The binder, an antibody Fv, covered two helical stretches of a VOC domain-containing protein and the loops beside them. This surface combined a small nonpolar patch with exposed arginines and aspartates. All complexes described here were modeled, and the binding outcomes were predictions drawn from them, not measurements.

Target sequence: MEFASIRIVTDDVDRLARFYELVTGTVAARPAPVFAEIRTAGGGAALAIGSTATVAMLGDRAPRPGSNDSVIIELQVDDVDAEFARLRDALDDVVLEPSTMPWGNRSTLFRDPDGNLVNLFSRPAG

Starting binder: VH: QVQLVQSGAEVKKPGSSVKVSCKASGGLENLVALHWVRQAPGQGLEWIGRIGFFTYKTNYNQKFKGRATITADKSTSTAYMELSSLRSEDTAVYYCARRGFSPSGSLDYWGQGTLVTVSS VL: QIQLTQSPSSLSASVGDRVTITCSASSSVSYIYWYQQKPGKAPKAWIYYTSNLQSGVPSRFSGSGSGTDYTLTISSLQPEDFATYYCQQHSSNSATFGGGTKVEIK

A model of the two together, with the target as the first chain:
């Protein structure tokens, strides 16, 4: 078993893909207009972005754009403060400005254009 | 390279409105956000507000809430700042300024400025 | 909304002097930007993330600070440094400027 991806279902694949391209500094793979995929340089699982067409077969049981309340997308970075400064004007909903957490990590939390919660964090040196 | 070209100088009477335009030569999608800043003669810089281009949400300096309206037209690559109920103290040069995708994230390019004069 | 207070509002100094400008925030911020403006010109980005020089900015300029207190320092003032310097914060989608510090060369 391999952890292949987490998929965000959205009404606007291009907008959300461009947002995550900015956040990660990575060019998204876009095999179709209804689907984009971000893989960072570190490798691992993808962040997938799909339109509602990609889940249409699920009918009224399909996940709805903008309905995620309990998932946090976590991205590890080298310098949280520098990344936040770079991203500031793209961020319309900052939940936590860069802060040192009780467990020692530096973190900033914000919502993407669809309201999904993102945590950019760094571990303490050493 | 994105250039910001603003509309020309305006003379307005107290109580009227002004709408200043700012056209981005490379399109609005190549900007992260656009800010509006003014400077009265002999005075400092005063932030009016911004518009972000992922969601088109606006944010305003509390001083200008209720009087300033920032909008954008993606099809013409033009942003606008409208200031209503003009007073003589609104006489200023009005700038649009952008943050791009540059690593600094600073307001690294400014339009040429638009002089708005409010006088009877 | 965060307020920025710059001090002094103006100063005069001789070529070669060390000049320090302060910027105080009404509540804690993560970083500060600095801008240089010459008369009749639009402002130029000068220092970003508190301490990083924009491309083309002479090494005699430096920035430092944290929390509510930030400084811009010119180690050896030159005639071309005659300008007004503004600090700016960008927190919670608010982008406010300090009142400016006018630096005059004697």
């Amino acid at each position: 078993m391999e952890f292949a991806s987490i998929r965000i279902v959205t009404d606007d694949v291009d907008r959300l893909a461009r947002f995550y391209e900015l956040v990660t500094g990575t060019v998204a793979a876009r095999p179709a207009p209804v689907f984009a995929e971000i893989r960072t340089a570190g490798g691992g699982a993808a962040l997938a972005i799909g339109s509602t067409a990609t889940v249409a077969m699920l009918g009224d049981r399909a996940p709805r754009p903008g309905s995620n309340d309990s998932v946090i997308i976590e991205l590890q970075v080298d310098d949280v403060d520098a990344e936040f400064a770079r991203l500031r004007d793209a961020l319309d909903d900052v939940v936590l400005e860069p802060s040192t957490m009780p467990w020692g990590n530096r973190s900033t939390l914000f919502r993407d254009p669809d309201g999904n919660l993102v945590n950019l964090f760094s571990r303490p040196a050493g | 390279q994105v250039q910001l070209v603003q509309s020309g100088a305006e003379v307005k009477k107290p109580g009227s409105s002004v709408k200043v335009s700012c056209k981005a030569s490379g399109g609005l999608e190549n900007l992260v956000a656009l800010h509006w800043v003014r400077q009265a003669p002999g005075q400092g810089l005063e932030w009016i507000g911004r518009i972000g281009f992922f969601t088109y949400k606006t944010n305003y300096n509390q001083k200008f809430k209720g009087r300033a309206t920032i909008t954008a037209d993606k099809s013409t690559s033009t942003a606008y700042m409208e200031l209503s109920s003009l007073r003589s103290e609104d006489t200023a040069v009005y700038y649009c300024a952008r943050r791009g995708f540059s690593p600094s994230g600073s307001l690294d390019y400014w339009g040429q400025g638009t002089l708005v004069t409010v006088s009877s | 909304q965060i307020q920025l207070t710059q001090s002094p509002s103006s100063l005069s100094a001789s070529v070669g002097d060390r000049v320090t400008i302060t910027c105080s925030a009404s509540s804690s911020v993560s970083y500060i930007y600095w801008y240089q403006q010459k008369p009749g010109k639009a402002p130029k980005a000068w220092i970003y993330y508190t301490s990083n020089l924009q491309s083309g900015v002479p090494s005699r300029f430096s920035g430092s600070g944290s929390g509510t207190d930030y400084t811009l320092t010119i180690s050896s003032l030159q005639p071309e440094d005659f300008a007004t310097y503004y600090c700016q914060q960008h927190s919670s989608n608010s982008a406010t400027f300090g009142g400016g510090t006018k630096v005059e060369i004697k």

Binder residues carry H: for the heavy chain or L: for the light chain, and target residues have no prefix. Numbering is sequential along each chain and follows no antibody scheme.

In the starting complex, H:F54 lay against R18, F19, L22, A90 and P113, while H:H35, H:R50 and H:R99 gathered around D89. The light chain reached A85, R86 and R88. Each design was made from the template, meaning the best binder up to that point, and was compared with it.

## Design 1: H:A33Y

In this binder, H:A33Y did not appreciably alter predicted binding. The CDR-H1 alanine had touched only D89, whereas tyrosine also reached A90 and hydrogen-bonded to D92 and the D89 backbone. However, the pose shifted, and H:V32 and H:H35 lost contact with D89. These gains and losses may have canceled out, and the alanine stayed.

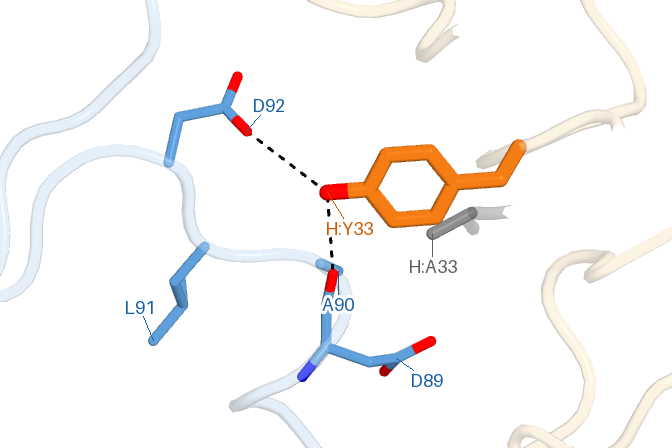
H:A33Y beside D89, A90 and D92, with the old side chain in gray, the new one in orange and target residues in blue. Each close-up shows one of several predicted models, with close polar atoms joined by dashes; only those that persist from model to model count as bonds in the text.

## Design 2: H:R99H

Per the model, H:R99H probably left affinity for the target about the same. In CDR-H3, histidine remained against D89 and replaced the arginine's salt bridge with a hydrogen bond, while H:A33 lost its contact with that aspartate. A polar partner for D89 seemed sufficient here, even without a full positive charge. The template was unchanged.

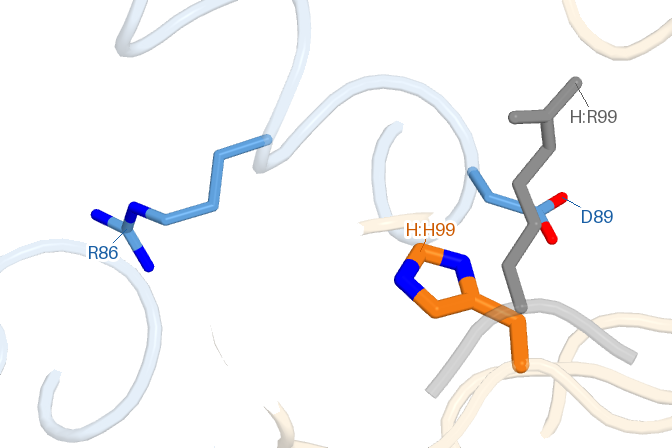
H:R99H with target residues R86 and D89.

## Design 3: H:F54E

The predicted binding verdict for H:F54E was much worse. The CDR-H2 phenylalanine had rested on R18, F19, L22, A90 and P113, and with glutamate the binder could not be placed reliably. Despite the nearby arginine, this patch was mostly nonpolar and probably offered a carboxylate little in return for shedding its water. The mutation was dropped.

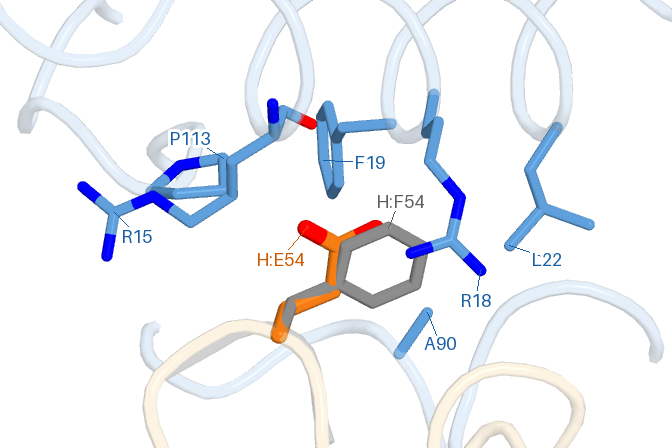
H:F54E laid onto the template's pose, among R18, F19, L22, A90 and P113.

## Design 4: H:F54L

With H:F54L, the binder was predicted to rank far below the template. Leucine preserved the nonpolar character of the position, yet no dependable pose emerged. Hydrophobicity alone was apparently not enough, and a smaller, branched side chain may have failed to span the patch as the flat ring did. Phenylalanine was retained.

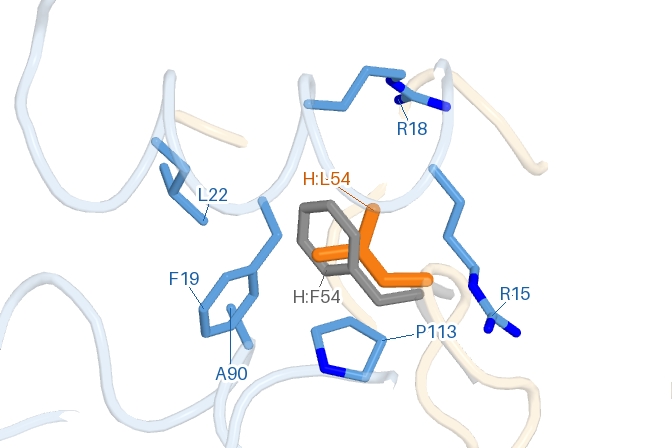
H:F54L facing R18, F19, L22, A90 and P113.

## Design 5: H:V32K and L:H90E

In this binder, H:V32K with L:H90E sharply reduced predicted binding. The CDR-H1 valine had lain against D89 and A90, and the CDR-L3 histidine against R88. Each new charge had an opposite charge nearby, but the complex was too uncertain to show any pairing. Burying charged groups may have cost more than it returned, though neither mutation could be blamed individually. Both were discarded.

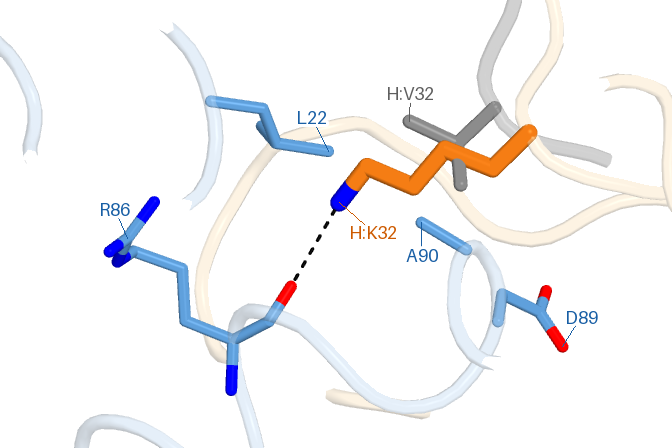
H:V32K near L22, R86, D89 and A90.

## Design 6: H:V32K and H:R50H

Per the model, H:V32K with H:R50H probably lowered affinity a great deal. In CDR-H2, H:R50 had formed salt bridges with D89 and D92 and a hydrogen bond to the D89 backbone, a network that a shorter, mostly neutral histidine would struggle to maintain. No trustworthy pose was found, and the pair was dropped. The lysine shared with design 5 was a suspect, but it was never tested alone.

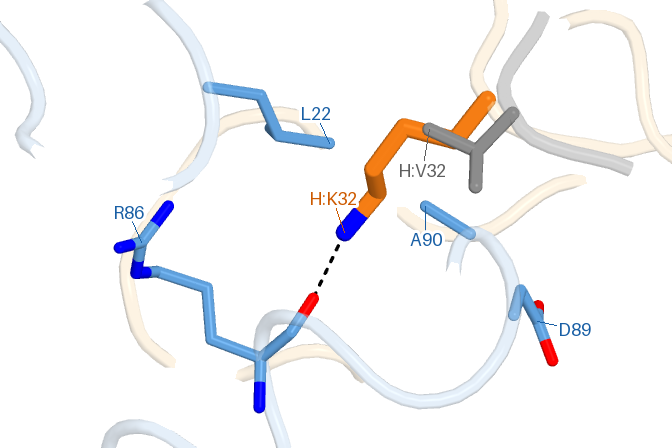
H:V32K in design 6, with L22, R86, D89 and A90.

## Design 7: H:A33F and H:F101D

For H:A33F with H:F101D, the computed binding verdict was far worse. H:A33 had touched D89, and H:F101 in CDR-H3 had covered L22. The new complex was too uncertain for its contacts to be read. Since H:33 had tolerated tyrosine, the charge placed beside nonpolar L22 seemed the likelier cause, although the pair did not establish that. Neither mutation was kept.

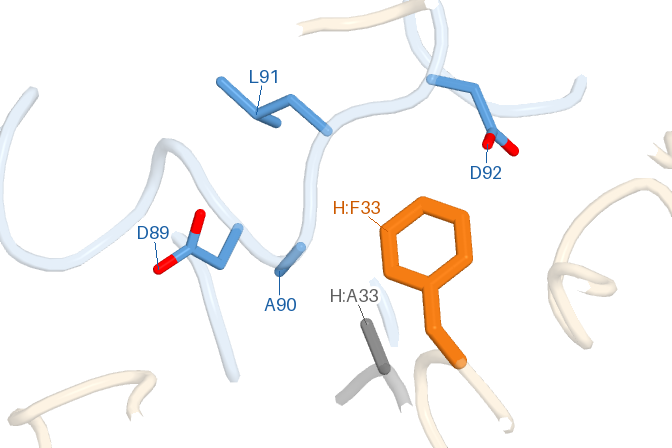
H:A33F next to D89, A90, L91 and D92.

## Design 8: H:H35F

With H:H35F, the binder ranked above the template in predicted binding. The CDR-H1 histidine had hydrogen-bonded to D89, which phenylalanine only grazed. D89 also lost its salt bridge to H:R50 and its contacts with H:V32 and H:A33. In exchange, H:R99 and L:Y31 gained hydrogen bonds to the backbones of R86 and A85, respectively, and L:S91 met R88. The benefit may therefore have come from a better seating along the helix. H:H35F entered the template.

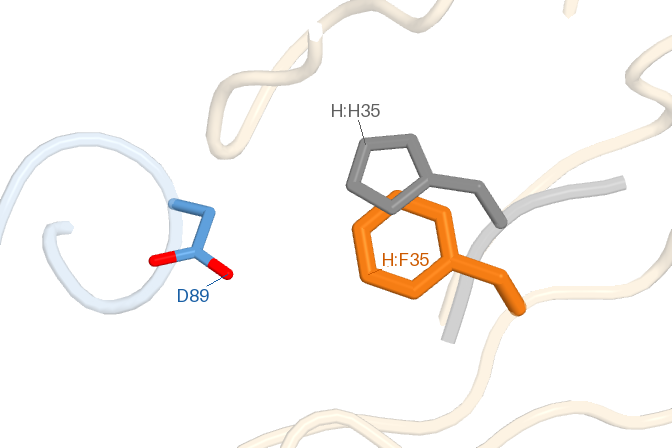
H:H35F and target residue D89.

## Design 9: H:T55H and L:S30M

In this binder, H:T55H with L:S30M boosted predicted binding. In CDR-H2, histidine gave up the threonine's hydrogen bond to D92, but lay against D92 and P113 and bonded to the D112 backbone. In CDR-L1, methionine settled on A85, which serine had hardly reached, plausibly giving that methyl group a nonpolar partner. L:S91 and L:S92 lost contacts with R88. The credit could not be divided, and both mutations were carried forward.

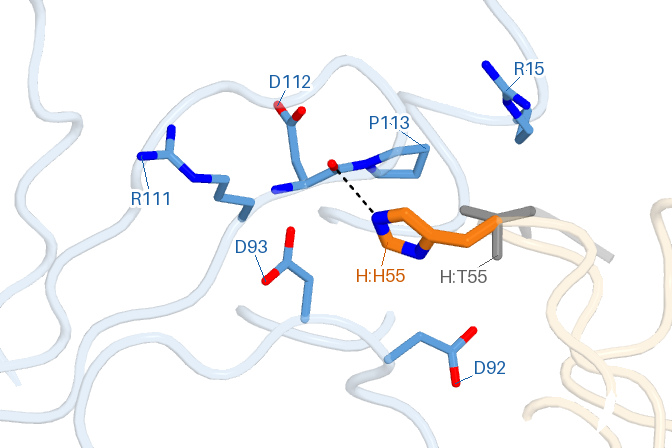
H:T55H beside D92, D112 and P113.

## Design 10: H:V32I

Per the model, H:V32I probably lowered affinity for the target. Valine had touched A90 in this template, and isoleucine kept that contact while adding L22. The contacts did not explain the decline, although there may have been little room for a larger side chain. Valine stayed.

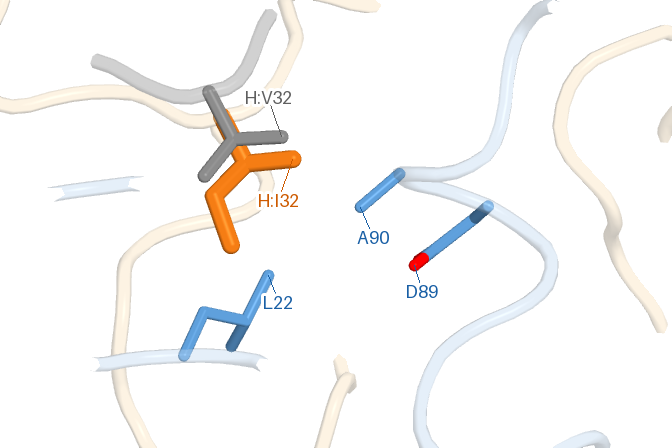
H:V32I with L22, D89 and A90.

## Design 11: H:H55T and L:N93W

The predicted verdict for H:H55T with L:N93W was improved binding. The restored threonine traded the bond to the D112 backbone for its earlier one to D92. In CDR-L3, asparagine had no lasting contact in this template, whereas tryptophan spread over R88, D89 and D92 and hydrogen-bonded to the L91 backbone. The broad indole ring was a plausible source of the gain, but its effect was not separated from the reversion. Both mutations entered the template.

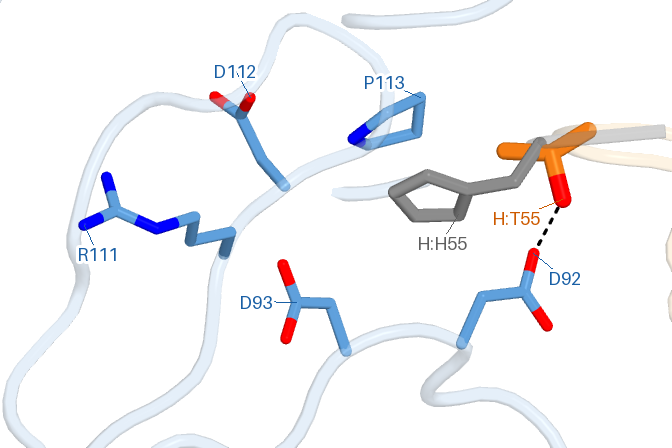
H:H55T near D92, D112 and P113.

## Design 12: H:F54D and H:T55N

With H:F54D and H:T55N, the binder was predicted to fall far below the template. The phenylalanine had covered R18, F19, L22 and P113, and the threonine had bonded to D92 and touched P113. No reliable pose remained. The result echoed design 3, where a carboxylate also replaced the ring, although the asparagine may have contributed. Both mutations were rejected.

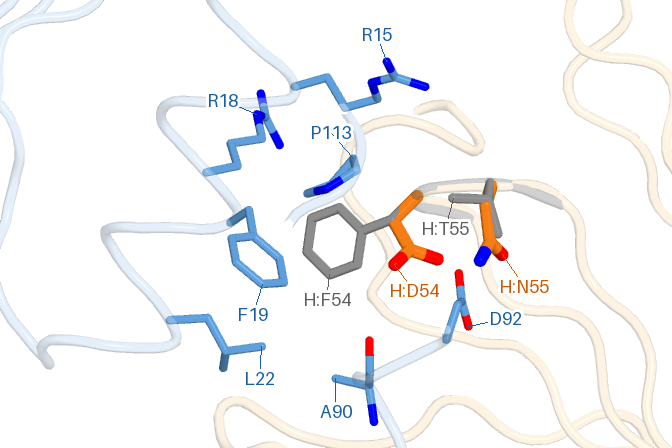
H:F54D and H:T55N laid onto the template's pose, with R18, F19, L22, D92 and P113.

## Design 13: L:S94P

In this binder, L:S94P strengthened predicted binding. Neither serine nor proline made a persistent target contact from this CDR-L3 position, and the differences appeared elsewhere. H:F35 closed on D89, the H:T55 backbone bonded to D92, and L:M30 reached A82. Meanwhile, H:F54 and H:F101 left L22, and H:R99 lost its salt bridge to D89. Proline restricts the backbone, so it may have acted indirectly by shaping the loop that carried L:W93. It joined the template.

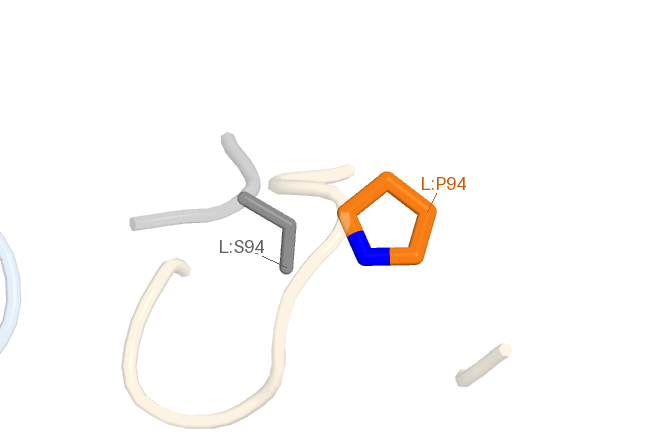
L:S94P with the earlier binder laid onto the new pose and no target residue close enough to draw.

## Design 14: L:M30S and L:A95V

Per the model, L:M30S with L:A95V probably made little difference to affinity. Methionine had lain across D81, A82 and A85, whereas serine hydrogen-bonded to the D81 backbone. In CDR-L3, alanine had no regular contact and valine only brushed D89. L:H90 gained a bond to the A85 backbone, and H:R99 lost its packing against D89. Methionine thus appeared replaceable, at least alongside this valine, but the template was left as it was.

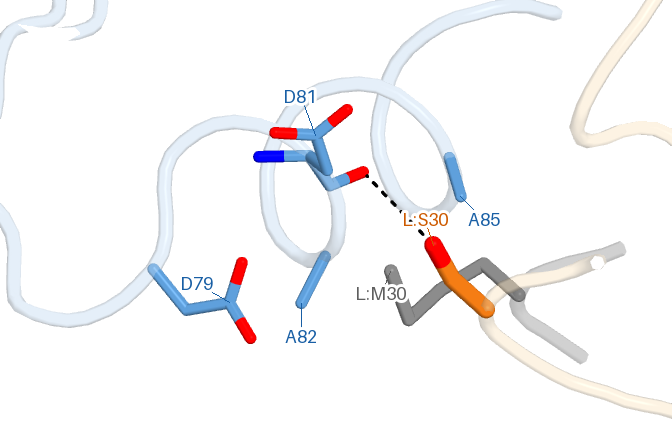
L:M30S beside D79, D81, A82 and A85.

## Design 15: L:W93Y

The computed binding verdict for L:W93Y was steady. In this template, tryptophan rested on R88 and hydrogen-bonded to D89, and tyrosine did the same. Both offer an aromatic face for an arginine and a hydrogen-bond donor for an aspartate, which probably explained the tie. Tryptophan was kept.

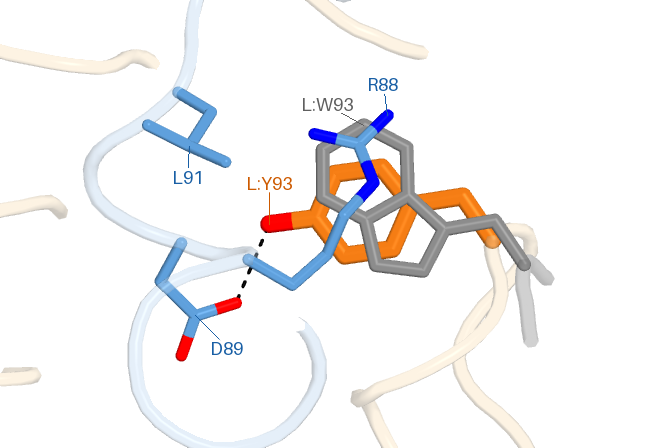
L:W93Y with R88, D89 and L91.

## Design 16: H:F54R and L:M30R

With H:F54R and L:M30R, the binder was expected to rank far below the template. Phenylalanine had contacted R18, F19 and P113, and methionine D81, A82 and A85. The mutant had no credible pose. Arginine at H:54 would bring positive charge to a nonpolar patch flanked by R15 and R18, a likely mismatch, though a cost from L:M30R could not be excluded. Neither was adopted.

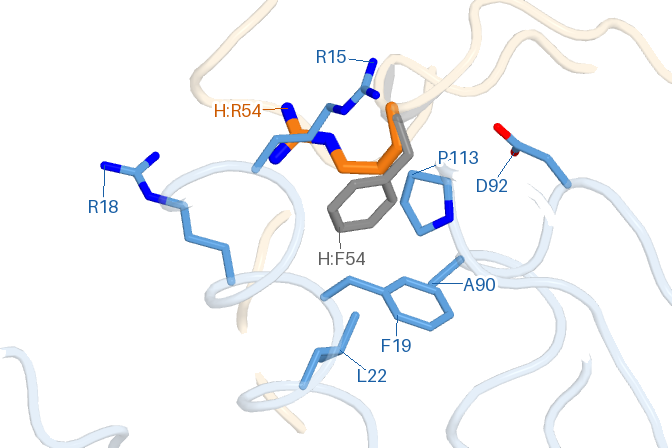
H:F54R among R15, R18, F19, L22 and P113.

## Design 17: H:F54H

In this binder, H:F54H reduced predicted binding. Histidine stayed against F19 and P113 but lost R18, and its backbone hydrogen bond went to D92 in place of R15. H:T55 lost P113, while H:R99 gained A90. Unlike the other replacements at H:54, histidine still gave a defined pose. This suggested that a flat ring preserved part of the fit, but that a smaller, more polar one covered the patch less well. Phenylalanine remained.

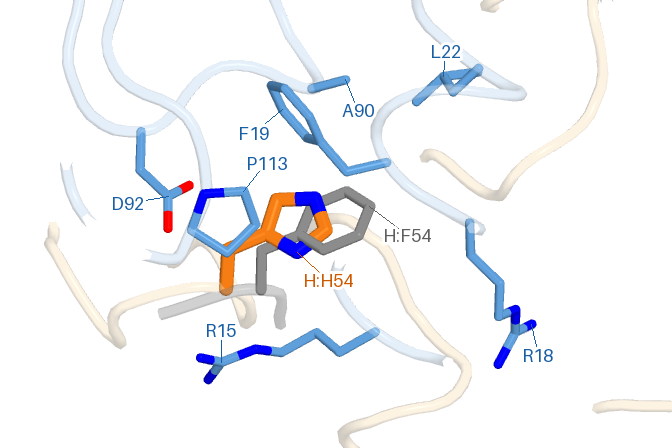
H:F54H with R15, R18, F19, D92 and P113.

## Final binder and design guidance

Design 13 was the best overall, with predicted binding far better than that of the starting binder. It carried H:H35F, L:S30M, L:N93W and L:S94P, and H:55 had returned to its original threonine.

Final binder: VH: QVQLVQSGAEVKKPGSSVKVSCKASGGLENLVALFWVRQAPGQGLEWIGRIGFFTYKTNYNQKFKGRATITADKSTSTAYMELSSLRSEDTAVYYCARRGFSPSGSLDYWGQGTLVTVSS VL: QIQLTQSPSSLSASVGDRVTITCSASSSVMYIYWYQQKPGKAPKAWIYYTSNLQSGVPSRFSGSGSGTDYTLTISSLQPEDFATYYCQQHSSWPATFGGGTKVEIK

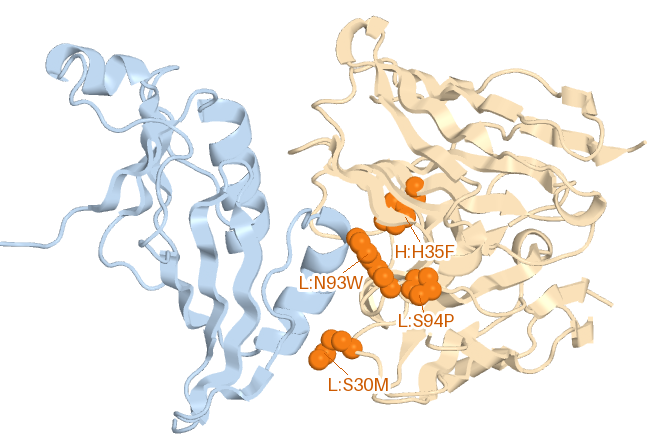
The whole final complex, with the target in pale blue, the binder in pale orange and the side chains that differ from the start as orange spheres.

The predictions most clearly favored phenylalanine at H:54, set against R18, F19 and P113. Beside it, the final interface met D92 with polar and basic side chains from H:R50, H:T55 and H:K57. Near D89, phenylalanine was preferred to histidine at H:35, while H:99 accepted arginine or histidine in the starting binder. On the light chain, the predictions favored an aromatic hydrogen-bond donor at L:93, either tryptophan or tyrosine, to meet R88 and D89, followed by proline at L:94. Methionine at L:30 covered the helix near A82 and A85 but was not shown to be essential.

The predictions argued against replacing H:F54 with anything tried, whether charged, aliphatic or a polar ring, and against enlarging H:V32 beside L22 and A90. They also disfavored every design that put a charge in place of a nonpolar contact residue, even where an opposite charge lay close by on the target.